Reading a Minibinder Interface on a DUF2513 Domain-Containing Protein

The target is a DUF2513 domain-containing protein from Eubacteriales, and its sequence is: MENNSLKNNELISGISILAVLKYAYTMEISKCLLIEPLLSYTRVLQVLKRTNSNIKSIENLIIKESIVFANFSSRYQDKLLLSVNSIILFEKLGLIKINDGKVQFTGEKFNFSNPTLGGKAKDRIAAAKRLADILMKGDASELYLSLRVEI
The binder is a 92-residue minibinder, and its starting sequence is: MLLDKLELKADILGYLLEFYIKRGGKDTEKIVKKKEKLFKQIIEEAGTVSDEKIEEILKVVRKEIYAVVDGKKTPKEAREAIKETVKTVLEN

Structure prediction before any mutation:
Amino acid sequence: MENNSLKNNELISGISILAVLKYAYTMEISKCLLIEPLLSYTRVLQVLKRTNSNIKSIENLIIKESIVFANFSSRYQDKLLLSVNSIILFEKLGLIKINDGKVQFTGEKFNFSNPTLGGKAKDRIAAAKRLADILMKGDASELYLSLRVEI
Amino acid sequence: MLLDKLELKADILGYLLEFYIKRGGKDTEKIVKKKEKLFKQIIEEAGTVSDEKIEEILKVVRKEIYAVVDGKKTPKEAREAIKETVKTVLEN
């Protein structure tokens, strides 16, 4: 049975994190945990993967897609376990490394252009540069405040 | 295998706890309950650890979270204590 469009949710989430880190190189764990919930919204994913998007900050993204962000804190909590497990998987694969509260891109080879990657993975890879740019701009506390993540 | 995976989860949880306390910092009991629940879910997903062993580990996790929140331990010290407990419980 072909499994290219079905969940391997940890793999797709891990690819999302890895693709963002390819551009950011290092990122606080707290910021990495925002990647999956953000990209899990189809509307957010579509906005971020478009090359002509003018989204430059998390605030711009929230304003543009305000309806989906009304429940972001709940989505963050719902995806938290998946995000943690994805980081662990990719750390065990040697693709990322956890050091002093940050996740670091190791440079170990991963073929982002592999044609056997499913469409979901390809969409996440296409969104990664703009998401990395957005996440690198603010500090983690400001991002969490803007996204209204409850502790 | 299982031990290594749980030790890595304990590291991630410790860093997250530090972040949440620094930035959320209002309701210690709510923070403790939420983070204990997350750790429990992670342990239960890790496999066939008995309910008794899970409860033993969670008692230590709760104690260490309170110790960090109360300023009696650093997050690093708590992470090491949790990892040692996981190791001890799972090796028996």

The site on the target is mostly helical. Helix residues I29, S30, L33, Q77, L80, L81, V84, N85, I87, I88, K92, A140, S141, Y144 and L145 form most of it, strand residues E28 and I98 add to it, and loop residues D100, G101, D139, V149, E150 and I151 complete it. Much of this surface is greasy, with acidic residues (E28, D100, D139, E150) and one lysine, K92, among the polar ones. Every structure and every outcome here is computed; nothing has been measured in a laboratory. Each mutant is compared with the parent, meaning the best design so far. The first parent is the starting binder, for which modelling gives no dependable placement on the target, so its contacts cannot be listed.

Does F19R+K34A help or hurt the predicted binding? It hurts. F19 lies in the binder's first helix and K34 in its second. The mutant swaps an aromatic ring for a long, positively charged chain at 19, and removes a positive charge at 34. Neither parent nor mutant has a trustworthy pose, so no contact explains the drop. Loss of the greasy ring is one plausible cause, but the two substitutions arrive together and neither can be blamed alone. The parent stays.

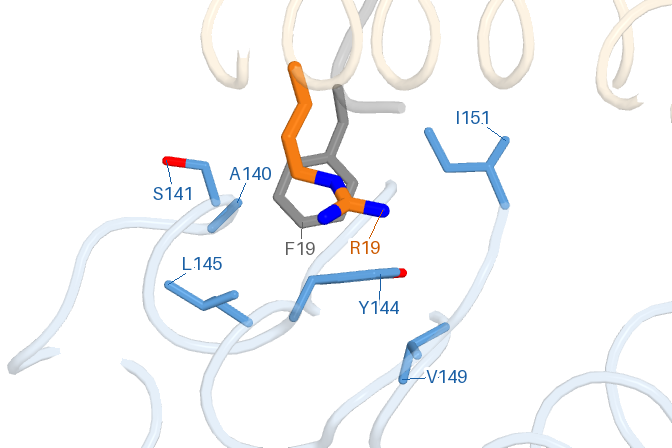
Close-up of F19R, with the old binder laid onto the new pose, the old side chain in gray, the new one in orange and target residues A140, S141, Y144, L145, V149 and I151 in blue. Dashes in these pictures mark polar contacts in a single prediction; only those that persist from model to model count as bonds in the text.

If I12Y+I42L went into the binder, would the complex with the target be more or less stable? Less stable, by prediction. I12 is in helix 1 and I42 in helix 2. The first substitution trades a compact aliphatic chain for a larger ring with a hydroxyl; the second only reshapes an aliphatic chain of the same size. The larger change at 12 is the likelier problem, though the pair is not separated and the models show no reliable contacts. The parent is unchanged.

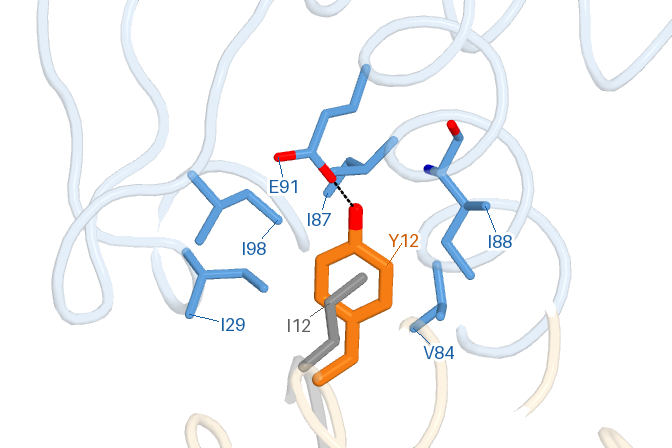
Close-up of I12Y, with target residues I29, V84, I87, I88, E91 and I98 drawn.

Does the predicted binding survive R23Y+E45K intact? Yes, at about the parent's level. At 23, in helix 1, a positive charge gives way to an aromatic ring; at 45, in helix 2, a negative charge becomes positive. With no firm pose before or after, the contacts cannot say whether both changes are harmless or whether one offsets the other. A level result is not an advance, so neither substitution is carried forward.

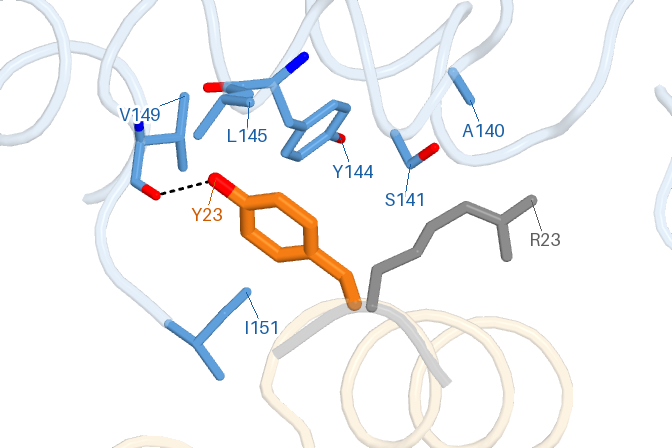
Close-up of R23Y, with target residues A140, S141, Y144, L145, V149 and I151 drawn.

Evaluate how Y20L affects this binder compared with the parent. It probably underperforms the parent. Y20 sits in helix 1, and the substitution replaces its ring and hydroxyl with a smaller, wholly aliphatic chain. This is a single change, so the predicted loss belongs to position 20. Its mechanism stays open: no dependable contact is seen for either residue, and the tyrosine may matter to the target or to the binder's own fold. Y20 remains.

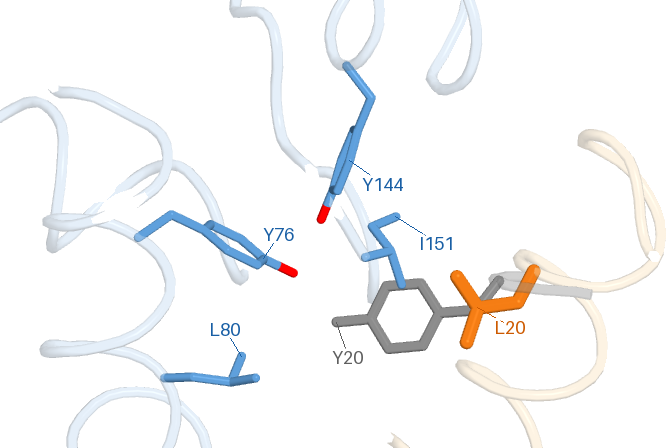
Close-up of Y20L, with target residues Y76, L80, Y144 and I151 drawn.

What happens to binding of the target when the binder carries I12F? Binding probably stays level. The isoleucine in helix 1 becomes a phenylalanine, which is larger and aromatic but still greasy. Keeping the hydrophobic character may be why little changes, although the unsettled pose offers no contacts to test that idea. Compared with I12Y+I42L, this mutant has no hydroxyl at 12, but the earlier pair also altered 42, so the comparison is only suggestive. The parent keeps I12.

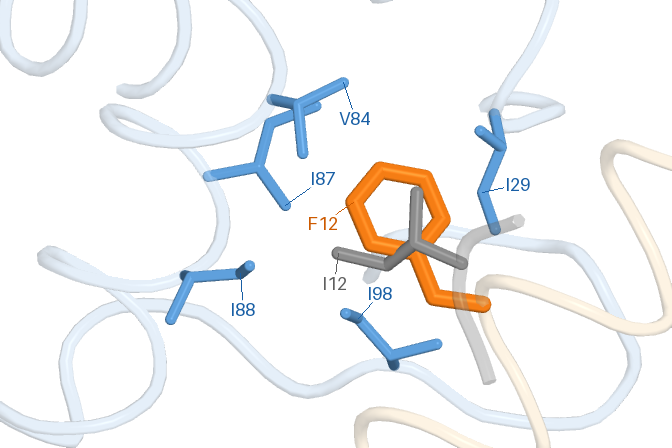
Close-up of I12F, with target residues I29, V84, I87, I88 and I98 drawn.

Does K5L+F19L help or hurt the predicted binding? It hurts. Both positions are in helix 1. K5 loses its positive charge and becomes aliphatic, while F19 stays hydrophobic but gives up its ring for a smaller chain. The result would fit a need for an aromatic at 19, a need for a polar chain at 5, or both; the mutant cannot tell these apart, and no reliable contacts help. Both original residues stay.

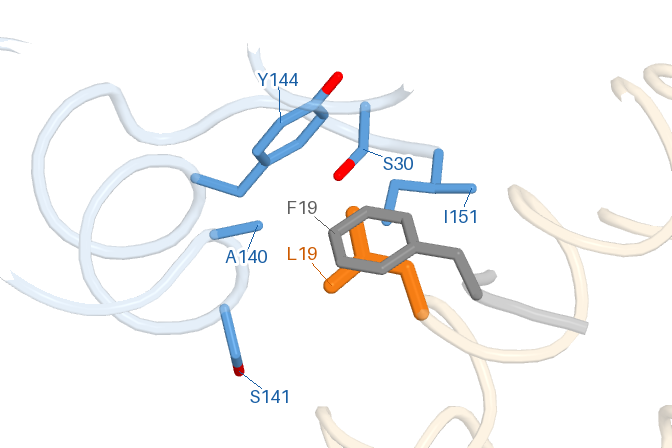
Close-up of F19L, with target residues S30, A140, S141, Y144 and I151 drawn.

If F19K went into the binder, would the complex with the target be more or less stable? Less stable, by prediction. Here position 19 changes alone, from an aromatic ring to a flexible, positively charged chain, so the loss can be assigned to it. A charge is probably a poor replacement for a greasy ring at this point, although the models still show no firm contacts for either residue. The parent is still the starting binder.

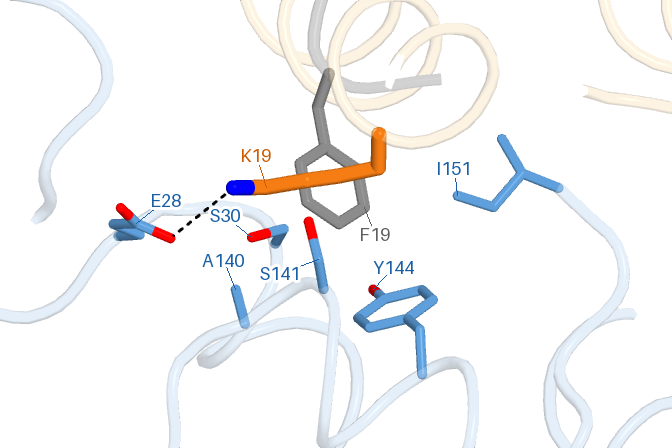
Close-up of F19K, with target residues E28, S30, A140, S141, Y144 and I151 drawn.

Does the predicted binding survive Y15E intact? Yes, and it improves by a wide margin. Y15, in helix 1, has no dependable contact in the parent. In the mutant, E15 is modelled hydrogen bonding to both the backbone and the side chain of the target's S30, and it also rests against that residue. A short, polar, negatively charged chain probably suits this small hydroxyl residue better than a bulky ring. The complex now has a confident pose, so contacts can be read from here on. E15 is carried forward, and this mutant becomes the parent.

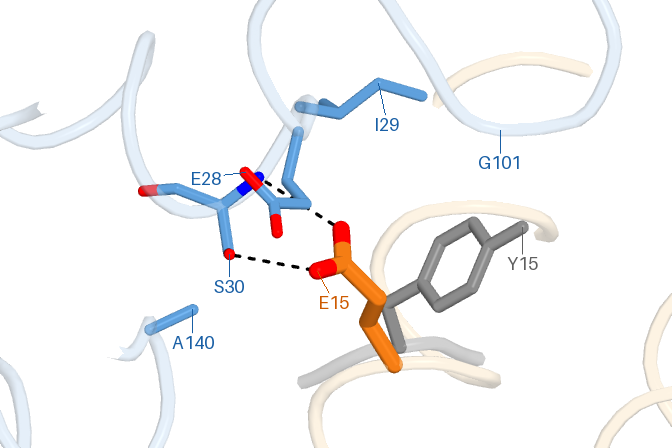
Close-up of Y15E, with the old binder laid onto the new pose and target residues E28, I29, S30, G101 and A140 drawn.

Evaluate how D11Y affects this binder compared with the new parent. It probably underperforms the parent, and by a lot. In the parent, D11 of helix 1 lies against the target's I29. Y11 keeps that contact and adds more, touching D100 and G101 and hydrogen bonding to their backbone. Elsewhere, I42 gains contact with L81, while the binder's R79 loses its salt bridge to D100 and K34 loses its packing on I151. The new ring may crowd out the R79 pairing, but the contacts do not fully explain so large a drop. More contacts at the mutated position do not guarantee a better prediction. D11 stays.

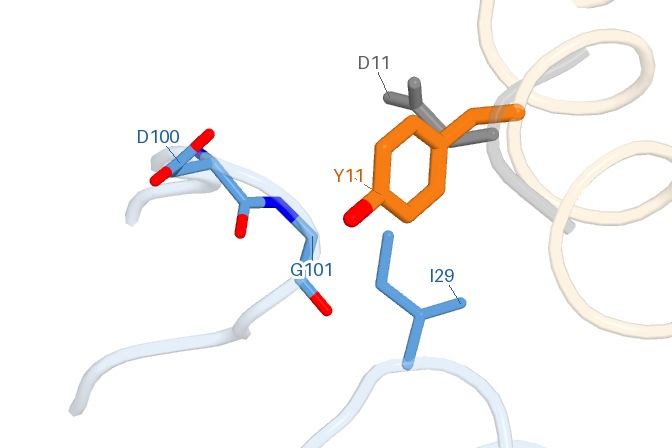
Close-up of D11Y, with target residues I29, D100 and G101 drawn.

What happens to binding of the target when the binder carries F19E+R23P? Binding probably deteriorates sharply. In the parent, F19 nestles among S30, A140, S141, Y144 and I151, while R23 hydrogen bonds to the backbone of Y144 and V149 and packs against L145 and I151. In the mutant, neither position has a dependable contact. A negative charge is a poor match for F19's largely nonpolar surroundings, and proline tends to disrupt a helix, so either change could do harm. Their shares cannot be separated. The parent is kept.

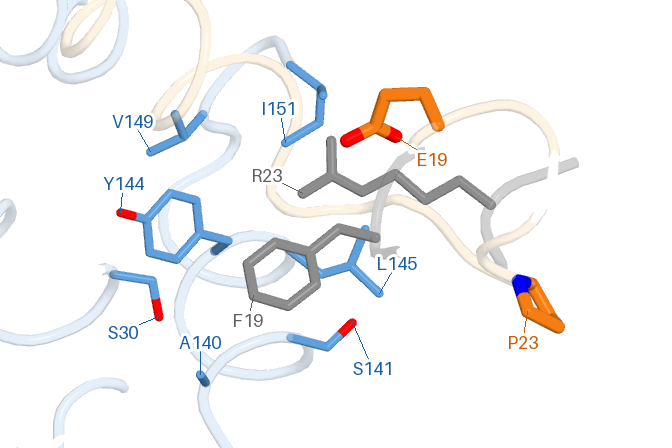
Close-up of F19E+R23P, with the variant laid onto the earlier design's pose and target residues S30, A140, S141, Y144, L145, V149 and I151 drawn.

Does L16I help or hurt the predicted binding? It hurts. L16, in helix 1, touches the target's Y144 and I151; I16 keeps I151 but loses Y144. E15 gains a hydrogen bond to the backbone of I29, yet M1 lets go of I88, and K5 no longer packs on V84 and N85. Leucine and isoleucine are equally large and equally greasy, so the difference probably lies in the shape of the side chain. L16 stays.

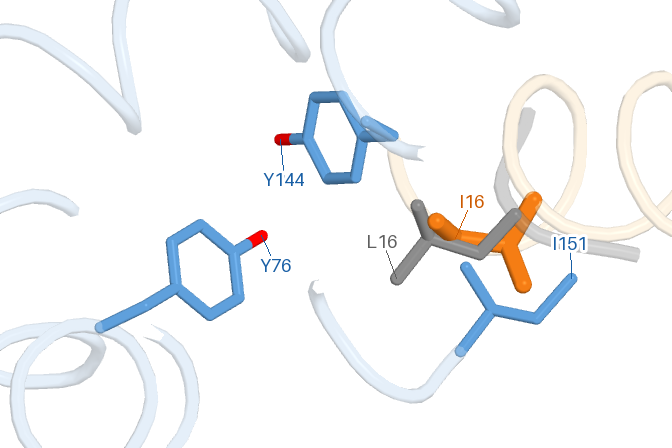
Close-up of L16I, with target residues Y76, Y144 and I151 drawn.

If M1Y went into the binder, would the complex with the target be more or less stable? Less stable, by prediction. M1 sits in the loop before helix 1 and packs on I88. Y1 leaves I88 and lies against K92 instead. The flexible, greasy methionine is probably the better partner for an isoleucine than a bulkier ring bearing a hydroxyl. M1 stays in the parent.

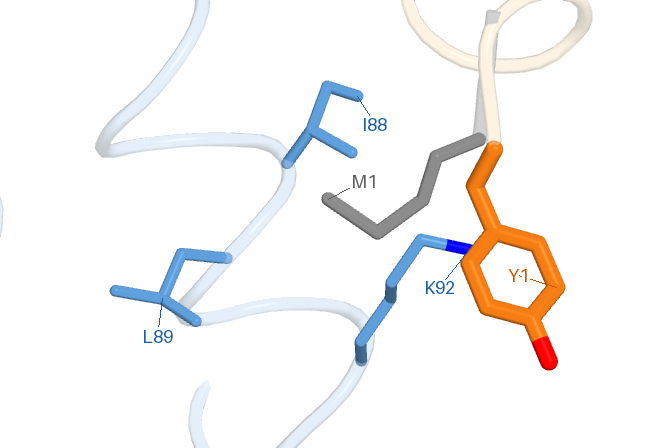
Close-up of M1Y, with target residues I88, L89 and K92 drawn.

Does the predicted binding survive L16W intact? No, it weakens greatly. L16 contacts Y144 and I151; the much larger W16 keeps I151, gives up Y144 and reaches Y76 and L80. Two polar contacts appear elsewhere, from E15 to the backbone of I29 and from the binder's K76 to D100. Against them, K5 loses packing on N85, L8 on I98 and I31 on I151. The indole is probably too big for this spot and shifts its neighbors. The parent keeps its leucine.

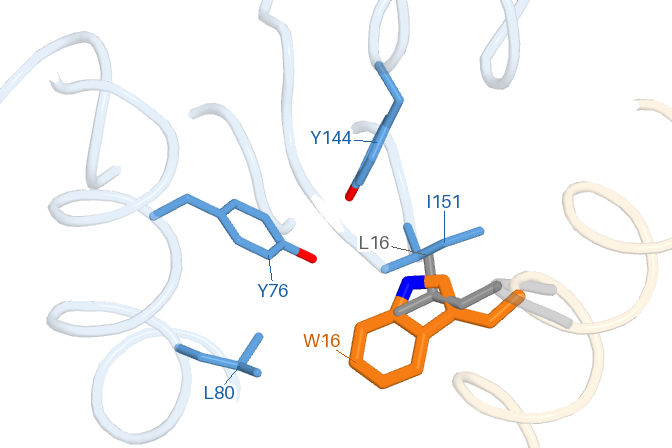
Close-up of L16W, with target residues Y76, L80, Y144 and I151 drawn.

Evaluate how E15R affects this binder compared with the parent. It probably underperforms the parent by a large margin. The substitution reverses the charge at 15 and lengthens the chain. E15's hydrogen bonds to S30 and its backbone disappear, as does the packing there, and R15 has no dependable contact to replace them. Acidic residues E28 and D100 belong to the same site, yet a positive charge here gains no modelled partner. The shorter acidic chain probably fits S30 better, so E15 stays.

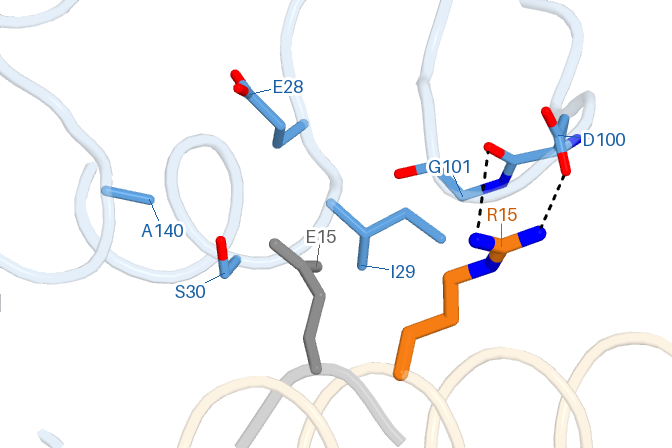
Close-up of E15R, with target residues E28, I29, S30, D100, G101 and A140 drawn.

What happens to binding of the target when the binder carries M1F+K5Y? Binding probably deteriorates sharply. M1 packs on I88 in the parent, and F1 holds no steady contact. K5 packs on V84, N85 and I88 and hydrogen bonds to N85, whereas Y5 keeps only I88. L16 also loses I151. Replacing a long, flexible amine with a rigid ring probably costs the N85 hydrogen bond, but with both positions changed the damage cannot be divided. Neither substitution is kept.

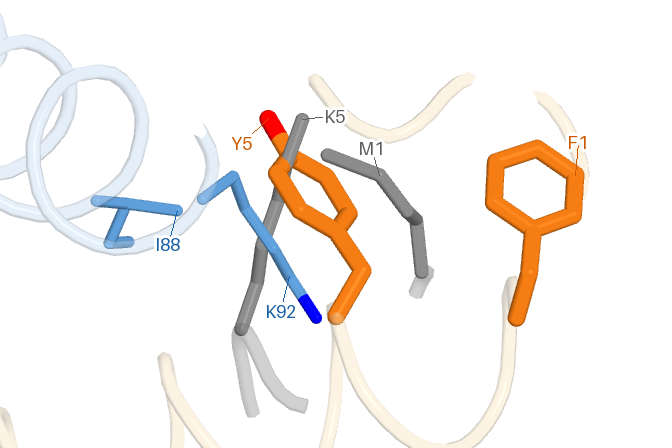
Close-up of K5Y and M1F, with the old binder laid onto the new pose and target residues I88 and K92 drawn.

Does I31F+K34F help or hurt the predicted binding? It helps, by a clear margin. Both positions are in helix 2. I31 and its replacement F31 each pack on I151. K34 makes a salt bridge with E150, hydrogen bonds to the backbone of I151 and packs on it; F34 gives up the polar links but packs on both residues. E15 adds contact with E28, and K76 pairs with D100, while K5 loses packing on N85, L8 on I98 and L16 on I151. Two aromatic rings probably suit the greasy I151 well, though the pair shares the credit. Both substitutions join Y15E in the new parent.

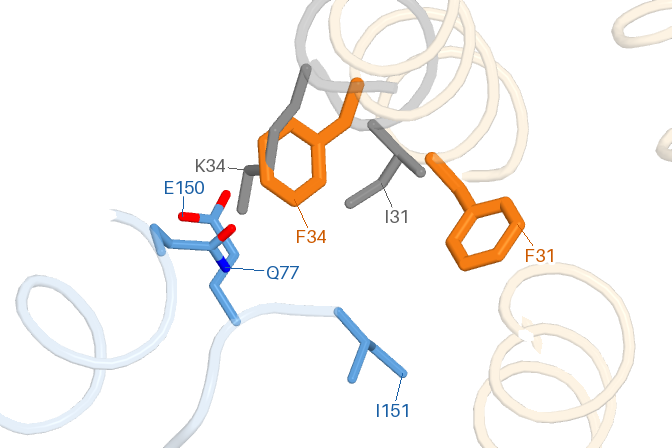
Close-up of K34F and I31F, with target residues Q77, E150 and I151 drawn.

If I12H went into the binder, would the complex with the target be more or less stable? Much less stable, by prediction. I12 packs on the target's I29 and L33, and H12 has no dependable contact with either. A polar imidazole is probably a poor partner for two aliphatic residues. I12 stays, and the parent does not change.

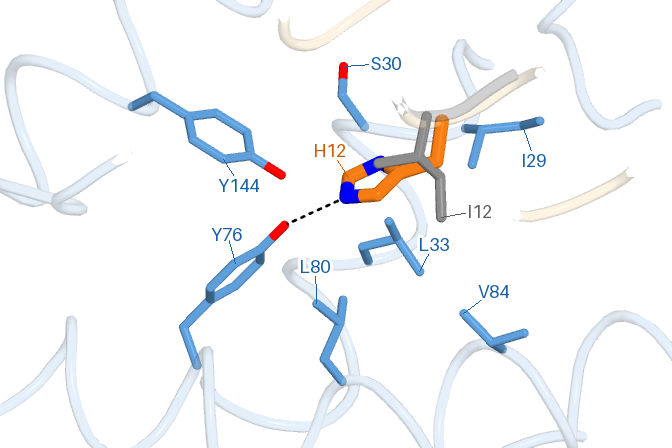
Close-up of I12H, with target residues I29, S30, L33, Y76, L80, V84 and Y144 drawn.

The best design overall is therefore the starting binder with Y15E+I31F+K34F, predicted to be far better than the start, and its sequence is: MLLDKLELKADILGELLEFYIKRGGKDTEKFVKFKEKLFKQIIEEAGTVSDEKIEEILKVVRKEIYAVVDGKKTPKEAREAIKETVKTVLEN

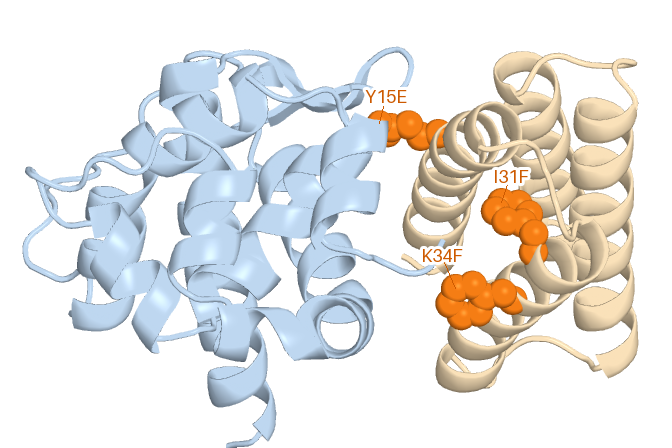
The whole final complex, with the target in pale blue, the binder in pale orange and the side chains that differ from the start as orange spheres.

What does this target want from a binder? The predictions favor a greasy face on helix 1. L8 meets I29, V84, I87 and I88; I12 meets I29 and L33; L16 meets Y144; and F19 sits among S30, A140, S141, Y144 and I151. Position 12 calls for a hydrophobic chain: phenylalanine holds level, though tested before the pose was settled, and histidine fails. Position 16 favors leucine over both isoleucine and tryptophan. Position 19 favors phenylalanine; lysine alone is worse, and the mutants with arginine, leucine or glutamate there also fall, each alongside a second change.

Polar groups matter at particular points. Position 15 wants glutamate facing S30, not tyrosine or arginine. Lysine at 5 hydrogen bonds to N85, and both mutants that replace it do worse, though never alone. D4 pairs with K92, K22 with D139, and K76 and R79 with D100; these charge pairs look sensible but are not directly tested. D11 is best left alone, since tyrosine there is predicted to be costly despite its extra contacts. R23 is less certain: tyrosine is tolerated alongside E45K, and proline appears only in a failing pair.

On helix 2, phenylalanines at 31 and 34 are favored together against E150 and I151, with their separate shares unknown. Overall, the predictions advise against putting charge or polarity into the greasy face, forcing oversized rings into fitted positions, or judging a substitution by its contact list alone.